# Nanobody changes against a bacterial type 1 fimbrial protein

Target, type 1 fimbrial protein: MIKKTLAMILIAGSMFAFAGDGETMDVKGEIVDMSCYVSHGARGEKHAKCAMGCAKKGLPIGVLTESGDLYLIIENHDNADAYAAAKEKAASTVTVQGTVFEKNGMKAIQVAAIIE

Starting nanobody, numbered sequentially along the chain: QVQLQESGGGLVQAGGSLRLSCAASGGTISNYAMGWFRQAPGKEREFVAASDRGGDVTYYADSVRGRFTISRDNAKNTVYLEMNSLKPEDTAVYYCAASTAKDLRGRKEEGYDFWGQGTQVTVSS

In silico complex, binder last:
């Protein structure tokens, strides 16, 4: 008695391309100072001078989307002008174009261009 | 369940522009990651563009980056694909798709749960 019906296992609906690791994406949001935003929620026009000052000192910056997602902005050493442009836009809402990574729950964008 | 209907396709000369619309009903587009795909005759359906639920994060196939723009109008419950600098190789049936996934699901059609019927775009030389 060897009637084993081998059910065909259809591996359908596999989720593909989870997260944007290594993908080039356009992320629209406010450029924030990461230290003050993460620790105190500091953002927007009220904190603009502090954000610009911290960015000029070289402190970490990120892009905060309207939906509340936060991406650390990281420099590509082969394109330092793009990172400098991001720093100049502290407290502004822009589109950051670049390569998105996610590791251990941290999202990052290696900036290639800033689009207003 | 959300239902999607594309429109705005047609015949256009190379170098021209079209805007495709994807009207949603039975659901609200802000609850979905949205994508555009296309299928040329004799080819597999391929990814064109995607937008996360909030519309803040977008990405494009390399072949269309800089020429095509995905956008949303939540008040009209509609997703758009603005196509500029069209080339004959852009000729295809264009499909709108929606995903219930929270994260942007990107380029694989298996990540999308709901599909429109498609609209034909023909780009003449």
């Amino acid at each position: 008695m060897i009637k084993k019906t081998l059910a065909m296992i259809l591996i359908a609906g596999s989720m593909f391309a989870f997260a944007g690791d290594g993908e080039t994406m356009d992320v629209k949001g406010e450029i924030v100072d990461m230290s003050c935003y993460v620790s105190h929620g500091a953002r927007g026009e009220k904190h603009a001078k502090c954000a610009m000052g911290c960015a000029k000192k070289g402190l970490p910056i990120g892009v905060l989307t309207e939906s509340g997602d936060l991406y650390l902005i990281i420099e590509n050493h082969d394109n330092a002008d793009a990172y400098a442009a991001a720093k100049e836009k502290a407290a502004s809402t822009v589109t950051v174009q670049g390569t998105v990574f996610e590791k251990n729950g941290m999202k990052a964008i290696q900036v290639a261009a800033i689009i207003e | 369940q959300v239902q999607l209907q594309e429109s705005g396709g047609g015949l256009v000369q190379a170098g021209g522009s079209l805007r495709l619309s994807c009207a949603a009903s039975g659901g609200t587009i802000s609850n979905y990651a949205m994508g555009w795909f296309r299928q040329a005759p004799g080819k597999e359906r391929e990814f064109v563009a995607a937008s996360d639920r909030g519309g803040d994060v977008t990405y494009y196939a390399d072949s269309v980056r800089g020429r095509f723009t995905i956008s949303r109008d939540n008040a009209k419950n509609t997703v758009y694909l603005e196509m500029n600098s069209l080339k004959p190789e852009d000729t295809a049936v264009y499909y709108c798709a929606a995903s219930t996934a929270k994260d942007l699901r990107g380029r694989k059609e298996e990540g999308y749960d709901f599909w429109g019927q498609g609209t034909q775009v023909t780009v003449s030389s």

All structures and outcomes here come from a prediction model and may not reflect real binding.

## Around the target's Glu23, Met25 and Asp69

What do Y59F and L104I do to the interaction in the first round?

Prediction: They tighten it, and this design becomes the parent. In CDR2, Phe59 keeps tyrosine's contact with target Met25 and also reaches Glu23. In CDR3, Ile104 rests against Met25 as leucine does, while the binder's Asp103 gains a salt bridge to target Lys107. Dropping the hydroxyl may suit this greasy spot, but the round cannot separate the two changes.

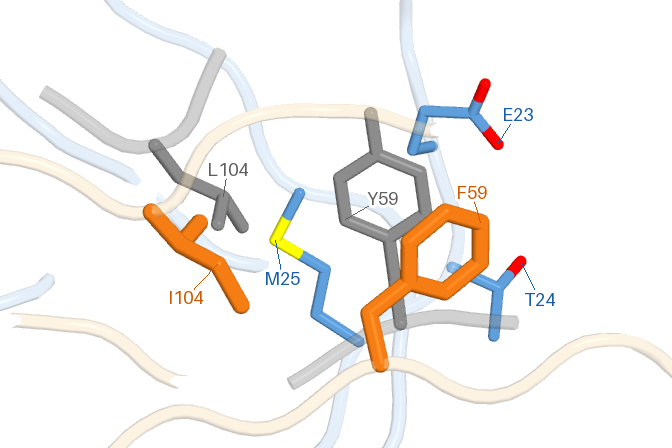
Y59F and L104I beside target Glu23, Thr24 and Met25, with old side chains gray, new ones orange and target residues blue. In every panel, a dashed line is a polar contact in that particular model; the text goes by what most predictions agree on, which may be fewer bonds.

Is D52I with K102N an upgrade?

Prediction: No, a downgrade. CDR2's Asp52 sits near target Asp69, a like charge, while CDR3's Lys102 forms a salt bridge with it. Neither replacement holds a lasting contact, and the binder moves, losing its bridge to target Lys107. Any relief from repulsion seems outweighed, even though the binder's Arg53 now pairs with Asp69.

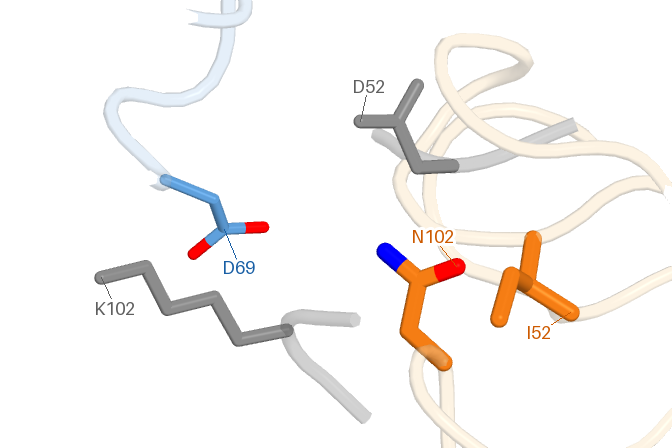
D52I and K102N with target Asp69.

Do I104Y and R107A make this a weaker binder?

Prediction: Yes, a weaker one. Both lie in CDR3. Tyr104 gives up isoleucine's contact with target Met25, and Ala107, short and uncharged, only grazes target Glu23 where arginine forms a salt bridge. The binder repositions, and either loss could be responsible.

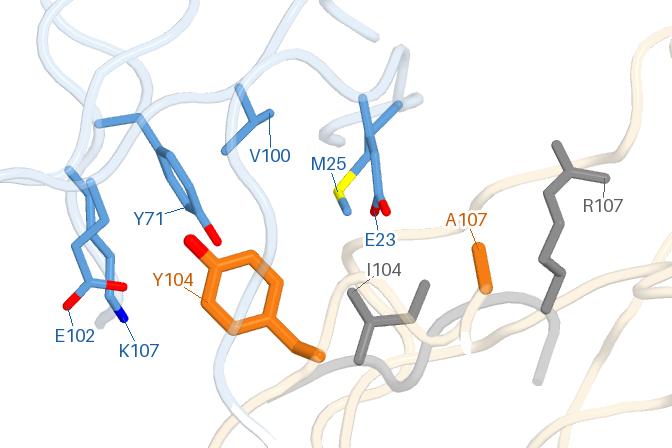
I104Y and R107A amid target Glu23, Met25, Tyr71, Val100, Glu102 and Lys107.

Does R107M alone weaken or strengthen binding?

Prediction: It weakens it. Methionine is long but neutral, and the salt bridge to target Glu23 disappears. The binder settles differently, also breaking the pair between its Asp103 and target Lys107. Length without positive charge appears insufficient here.

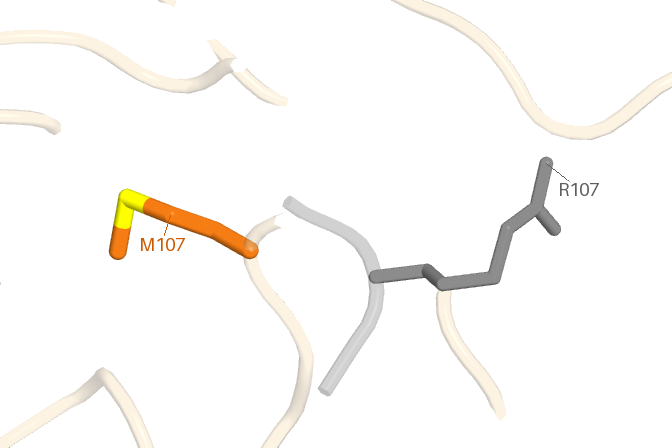
R107M, with the old binder laid onto the new pose and no target residue near enough to draw.

## Along the CDR2 strand

Does V57N leave binding intact?

Prediction: No, it impairs binding severely. The parent's Val57 nestles against target Met25, Val27 and Tyr71, a hydrophobic cluster. With asparagine, the model finds no reliable placement for the binder. A polar amide probably pays to shed water here without finding partners in return.

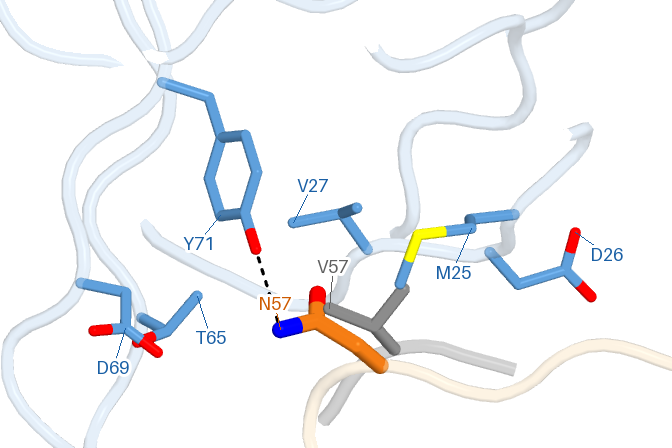
V57N with target Met25, Asp26, Val27, Thr65, Asp69 and Tyr71.

What do D52T and K102R do to the interaction?

Prediction: They loosen it greatly. Threonine removes the negative charge near target Asp69, and arginine keeps the positive charge that lysine uses to pair with it. Both look reasonable, yet the binder's placement becomes too uncertain to read contacts from, leaving the cause unexplained.

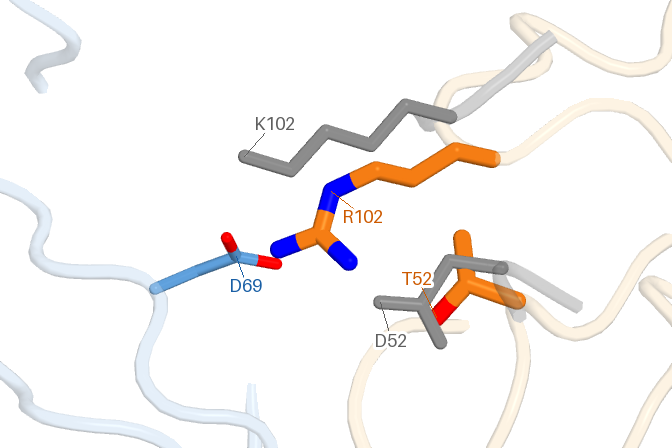
D52T and K102R with target Asp69.

Is T58L an upgrade?

Prediction: Yes, and Leu58 joins the parent. Before and after, this CDR2 residue makes a backbone-to-backbone hydrogen bond with target Asp26, as paired strands do. Leucine adds no contact of its own. The binder's Asp103 no longer sits near the like charge of target Glu102, which may help, but the contacts do not clearly explain the gain.

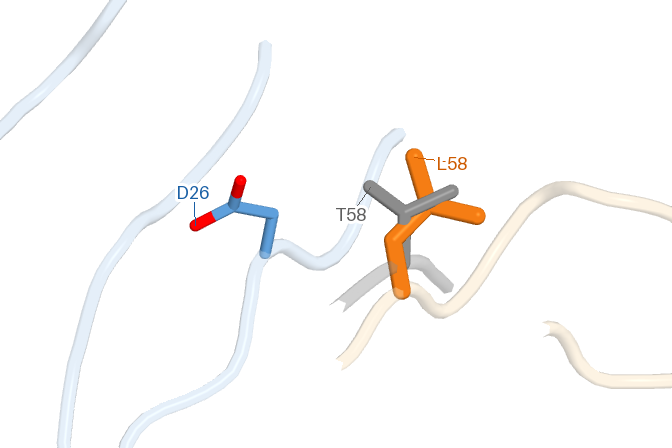
T58L beside target Asp26.

## The target's Lys107 and the patch around Met25

Might D103N make this a weaker binder?

Prediction: Yes, much weaker. CDR3's Asp103 forms a salt bridge with target Lys107, though it also lies near target Asp69. Asparagine, similar in shape but neutral, merely brushes target Glu102 and Lys107. The attraction seems to be worth more than the nearby repulsion costs.

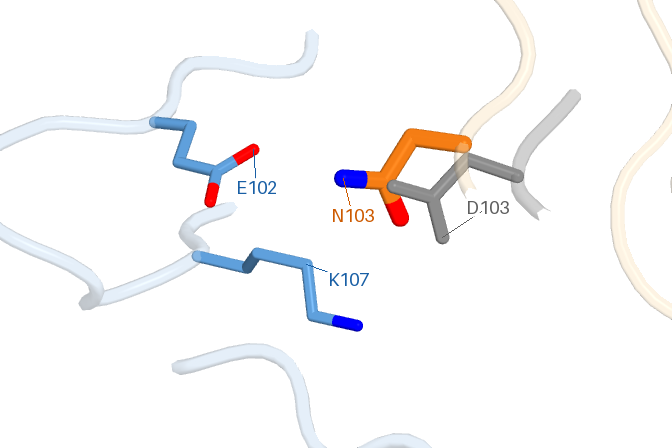
D103N with target Glu102 and Lys107.

Does the reversal F59Y weaken or strengthen binding?

Prediction: It weakens it sharply. Phe59 lies against target Glu23 and Met25, whereas tyrosine keeps only Met25 and the binder shifts. The sole chemical difference is a hydroxyl, whose bulk or polarity apparently fits poorly. This suggests that Y59F contributes to the first round's gain.

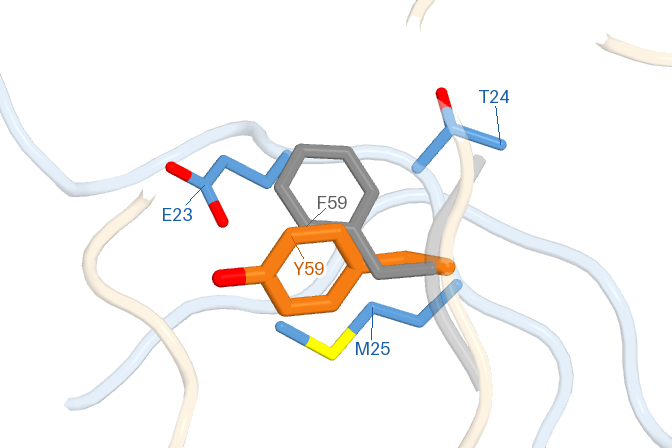
F59Y with target Glu23, Thr24 and Met25.

Does F59M leave binding intact?

Prediction: Yes, and it improves it, so Met59 is carried forward. Methionine retains the contacts with target Glu23 and Met25, and the binder's Asp103 and Ile104 now also touch target Phe18. A flexible, nonpolar chain may let CDR3 settle closer than a rigid ring allows.

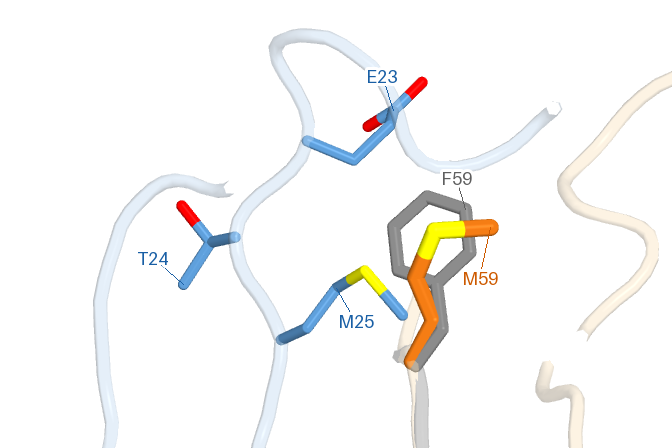
F59M with target Glu23, Thr24 and Met25.

What do V57D and I104F do to the interaction?

Prediction: They loosen it drastically, leaving no trustworthy binding arrangement. Aspartate replaces the valine facing target Met25, Val27 and Tyr71, and a larger ring replaces the isoleucine touching target Phe18 and Met25. Given V57N, a charge in the hydrophobic cluster is a likely cause, though Phe104 may contribute.

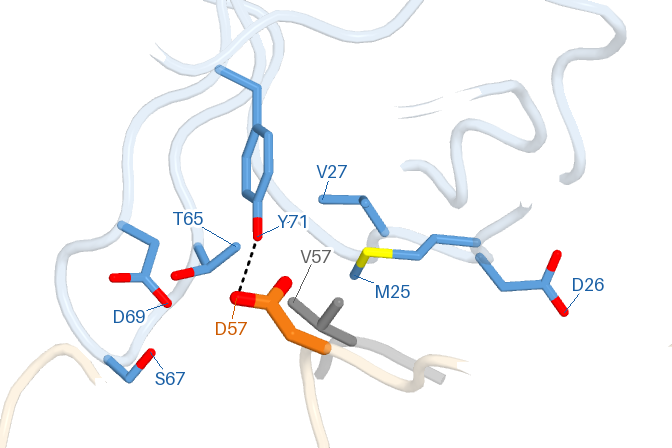
V57D with target Met25, Asp26, Val27, Thr65, Ser67, Asp69 and Tyr71.

Is D103T an upgrade?

Prediction: No, a downgrade. Threonine keeps neither aspartate's salt bridge to target Lys107 nor its contact with Phe18, and the binder's Ile104 also lets go of Phe18. As with asparagine, the missing negative charge is the probable reason.

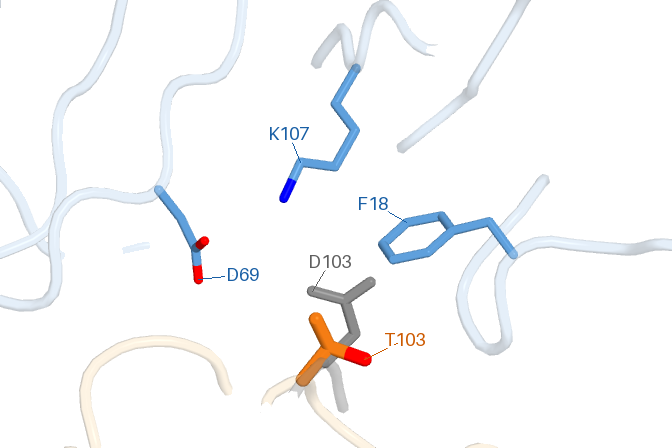
D103T with target Phe18, Asp69 and Lys107.

## Charged residues of CDR2 and CDR3

Would D52Q with L58Y make this a weaker binder?

Prediction: Yes, far weaker. Gln52 removes the like charge near target Asp69 but finds no stable partner. Tyr58 keeps the backbone bond to target Asp26 and also leans against that residue. However, the binder shifts, its framework Arg65 loses a hydrogen bond to the backbone of target Thr24, and its Ile104 leaves target Phe18. Neither change can be singled out.

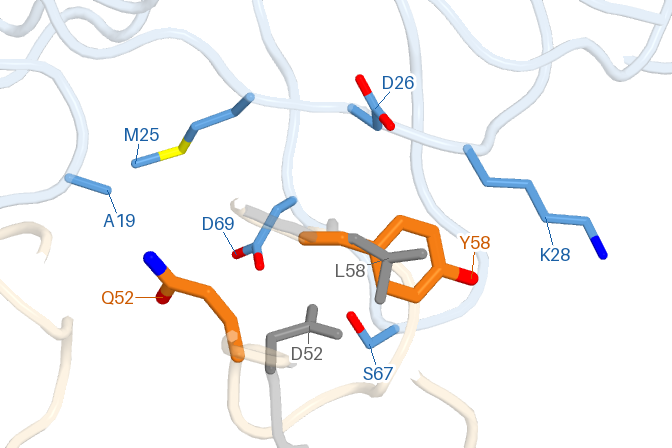
L58Y and D52Q with target Ala19, Met25, Asp26, Lys28, Ser67 and Asp69.

Does D103E weaken or strengthen binding?

Prediction: Neither; it holds steady, and the parent keeps Asp103. Glutamate preserves the salt bridge to target Lys107 and the contact with Phe18. It also avoids the close approach to target Asp69, with no evident benefit. Alongside the neutral replacements, this suggests that charge matters more than exact length.

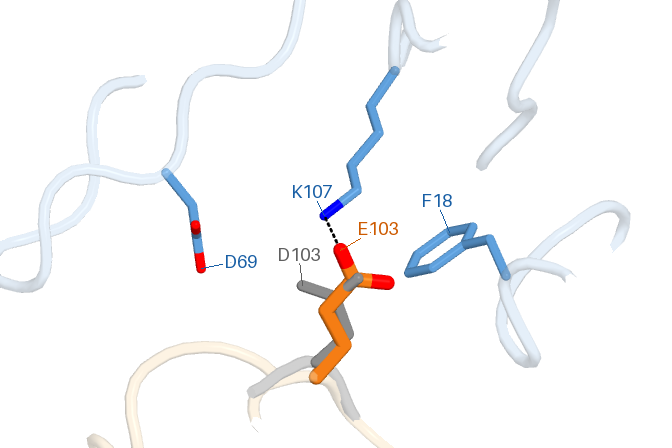
D103E with target Phe18, Asp69 and Lys107.

Do D56M and R107N leave binding intact?

Prediction: No, they impair it badly. CDR2's Asp56 pairs backbones with target Lys28, touches Thr65 and hydrogen-bonds to the backbone of Glu66. Methionine keeps the Lys28 and Thr65 contacts but loses the Glu66 bond. Asn107 scarcely reaches target Glu23, forfeiting arginine's salt bridge. Both losses plausibly matter, so methionine's share is unclear.

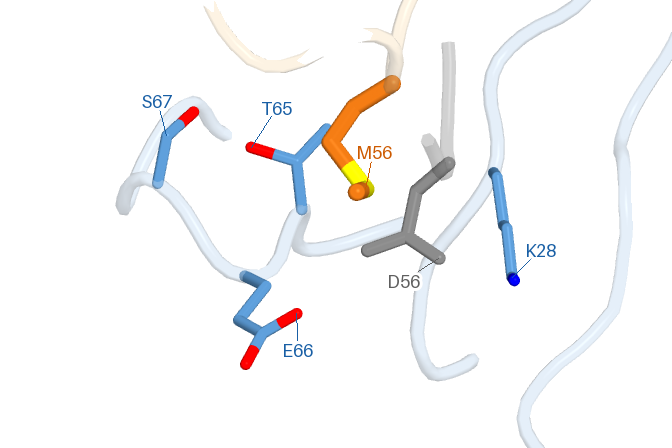
D56M with target Lys28, Thr65, Glu66 and Ser67.

What do D56S and M59Y do to the interaction?

Prediction: They loosen it considerably. Ser56 keeps the contacts with target Lys28 and Thr65 but drops the bond to Glu66's backbone. Tyr59 touches target Glu23 and Met25 as methionine does, even adding a hydrogen bond to Glu23, while the binder's Ile104 loses target Phe18. Tyrosine's earlier showing makes it a suspect, but serine may also cost something.

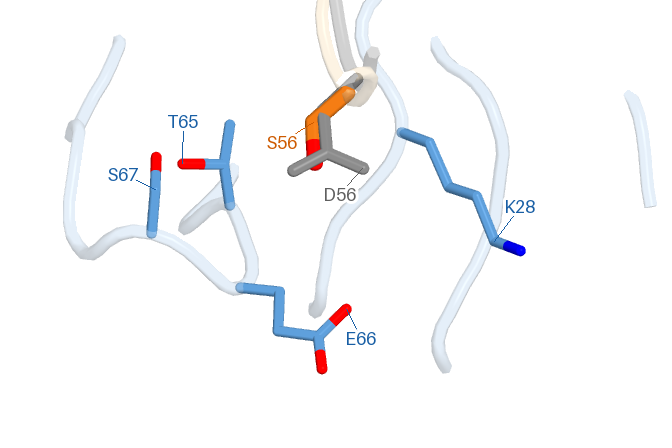
D56S with target Lys28, Thr65, Glu66 and Ser67.

Is R107K an upgrade?

Prediction: No, more of a sidegrade, so Arg107 stays. Lysine maintains the salt bridge to target Glu23 and also rests against that residue. Set beside R107M, this points to positive charge as the main requirement, with either basic side chain able to supply it.

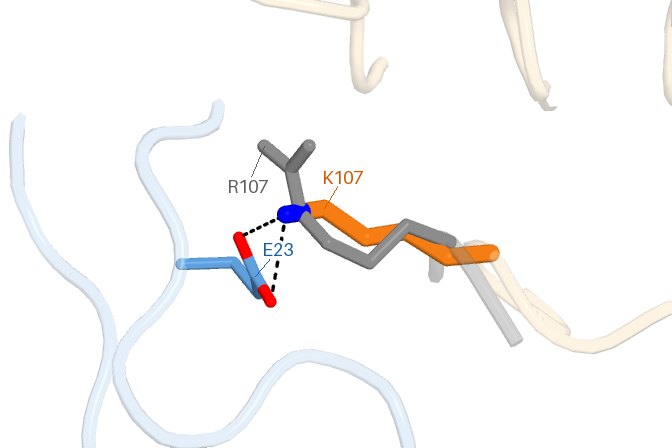
R107K with target Glu23.

Does D56K make this a weaker binder?

Prediction: Yes, much weaker. Lysine turns aspartate's like-charge encounter with target Glu66 into a salt bridge and keeps the backbone pairing with target Lys28. But it brings positive charge close to Lys28 and, like methionine and serine, loses the hydrogen bond to Glu66's backbone. That bond may matter more than the new bridge.

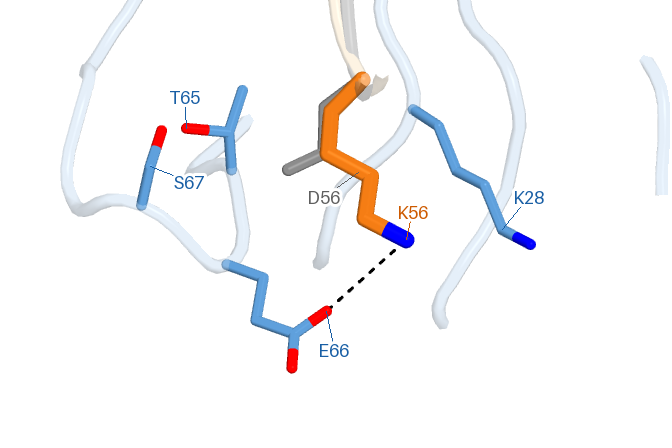
D56K with target Lys28, Thr65, Glu66 and Ser67.

## The whole interface

The best design carries T58L, Y59M and L104I. It is predicted to bind far better than the start, with moderate confidence in the modelled interface.

Its sequence: QVQLQESGGGLVQAGGSLRLSCAASGGTISNYAMGWFRQAPGKEREFVAASDRGGDVLMYADSVRGRFTISRDNAKNTVYLEMNSLKPEDTAVYYCAASTAKDIRGRKEEGYDFWGQGTQVTVSS

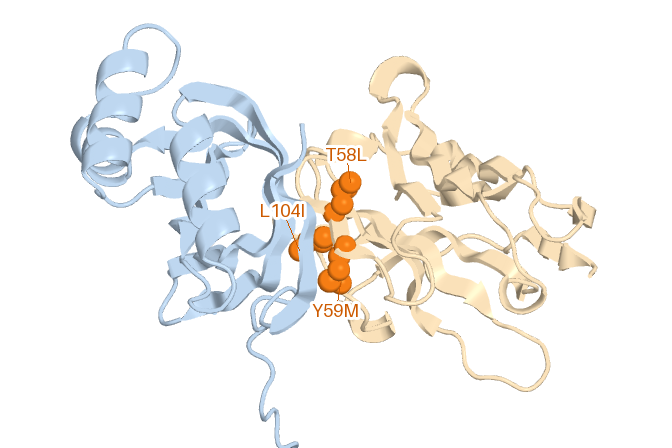
The final complex, with the target pale blue, the binder pale orange and side chains that differ from the start as orange spheres.

What does this target want from a binder?

The predictions favor a CDR2 that pairs its backbone, at positions 56 and 58, with target Lys28 and Asp26. They prefer aspartate at 56, leucine over threonine at 58, and nonpolar side chains around target Met25: valine at 57 and methionine, ahead of phenylalanine, at 59. Ile104 joins this patch and reaches target Phe18, though its benefit is never tested alone.

Around that core, they favor complementary charges: aspartate or glutamate at binder position 103 for target Lys107, and arginine or lysine at binder position 107 for target Glu23. Framework Arg65, never varied, forms a salt bridge with target Asp26.

The predictions argue against polar residues at 57, tyrosine at 59, lysine at 56 and neutral residues at 103 or 107. Replacing the binder's Asp52 or Lys102, or putting a ring at 104, also fares poorly, though only ever alongside another change. An apparent charge clash is not reason enough to replace a residue here, and a new salt bridge does not guarantee better predicted binding.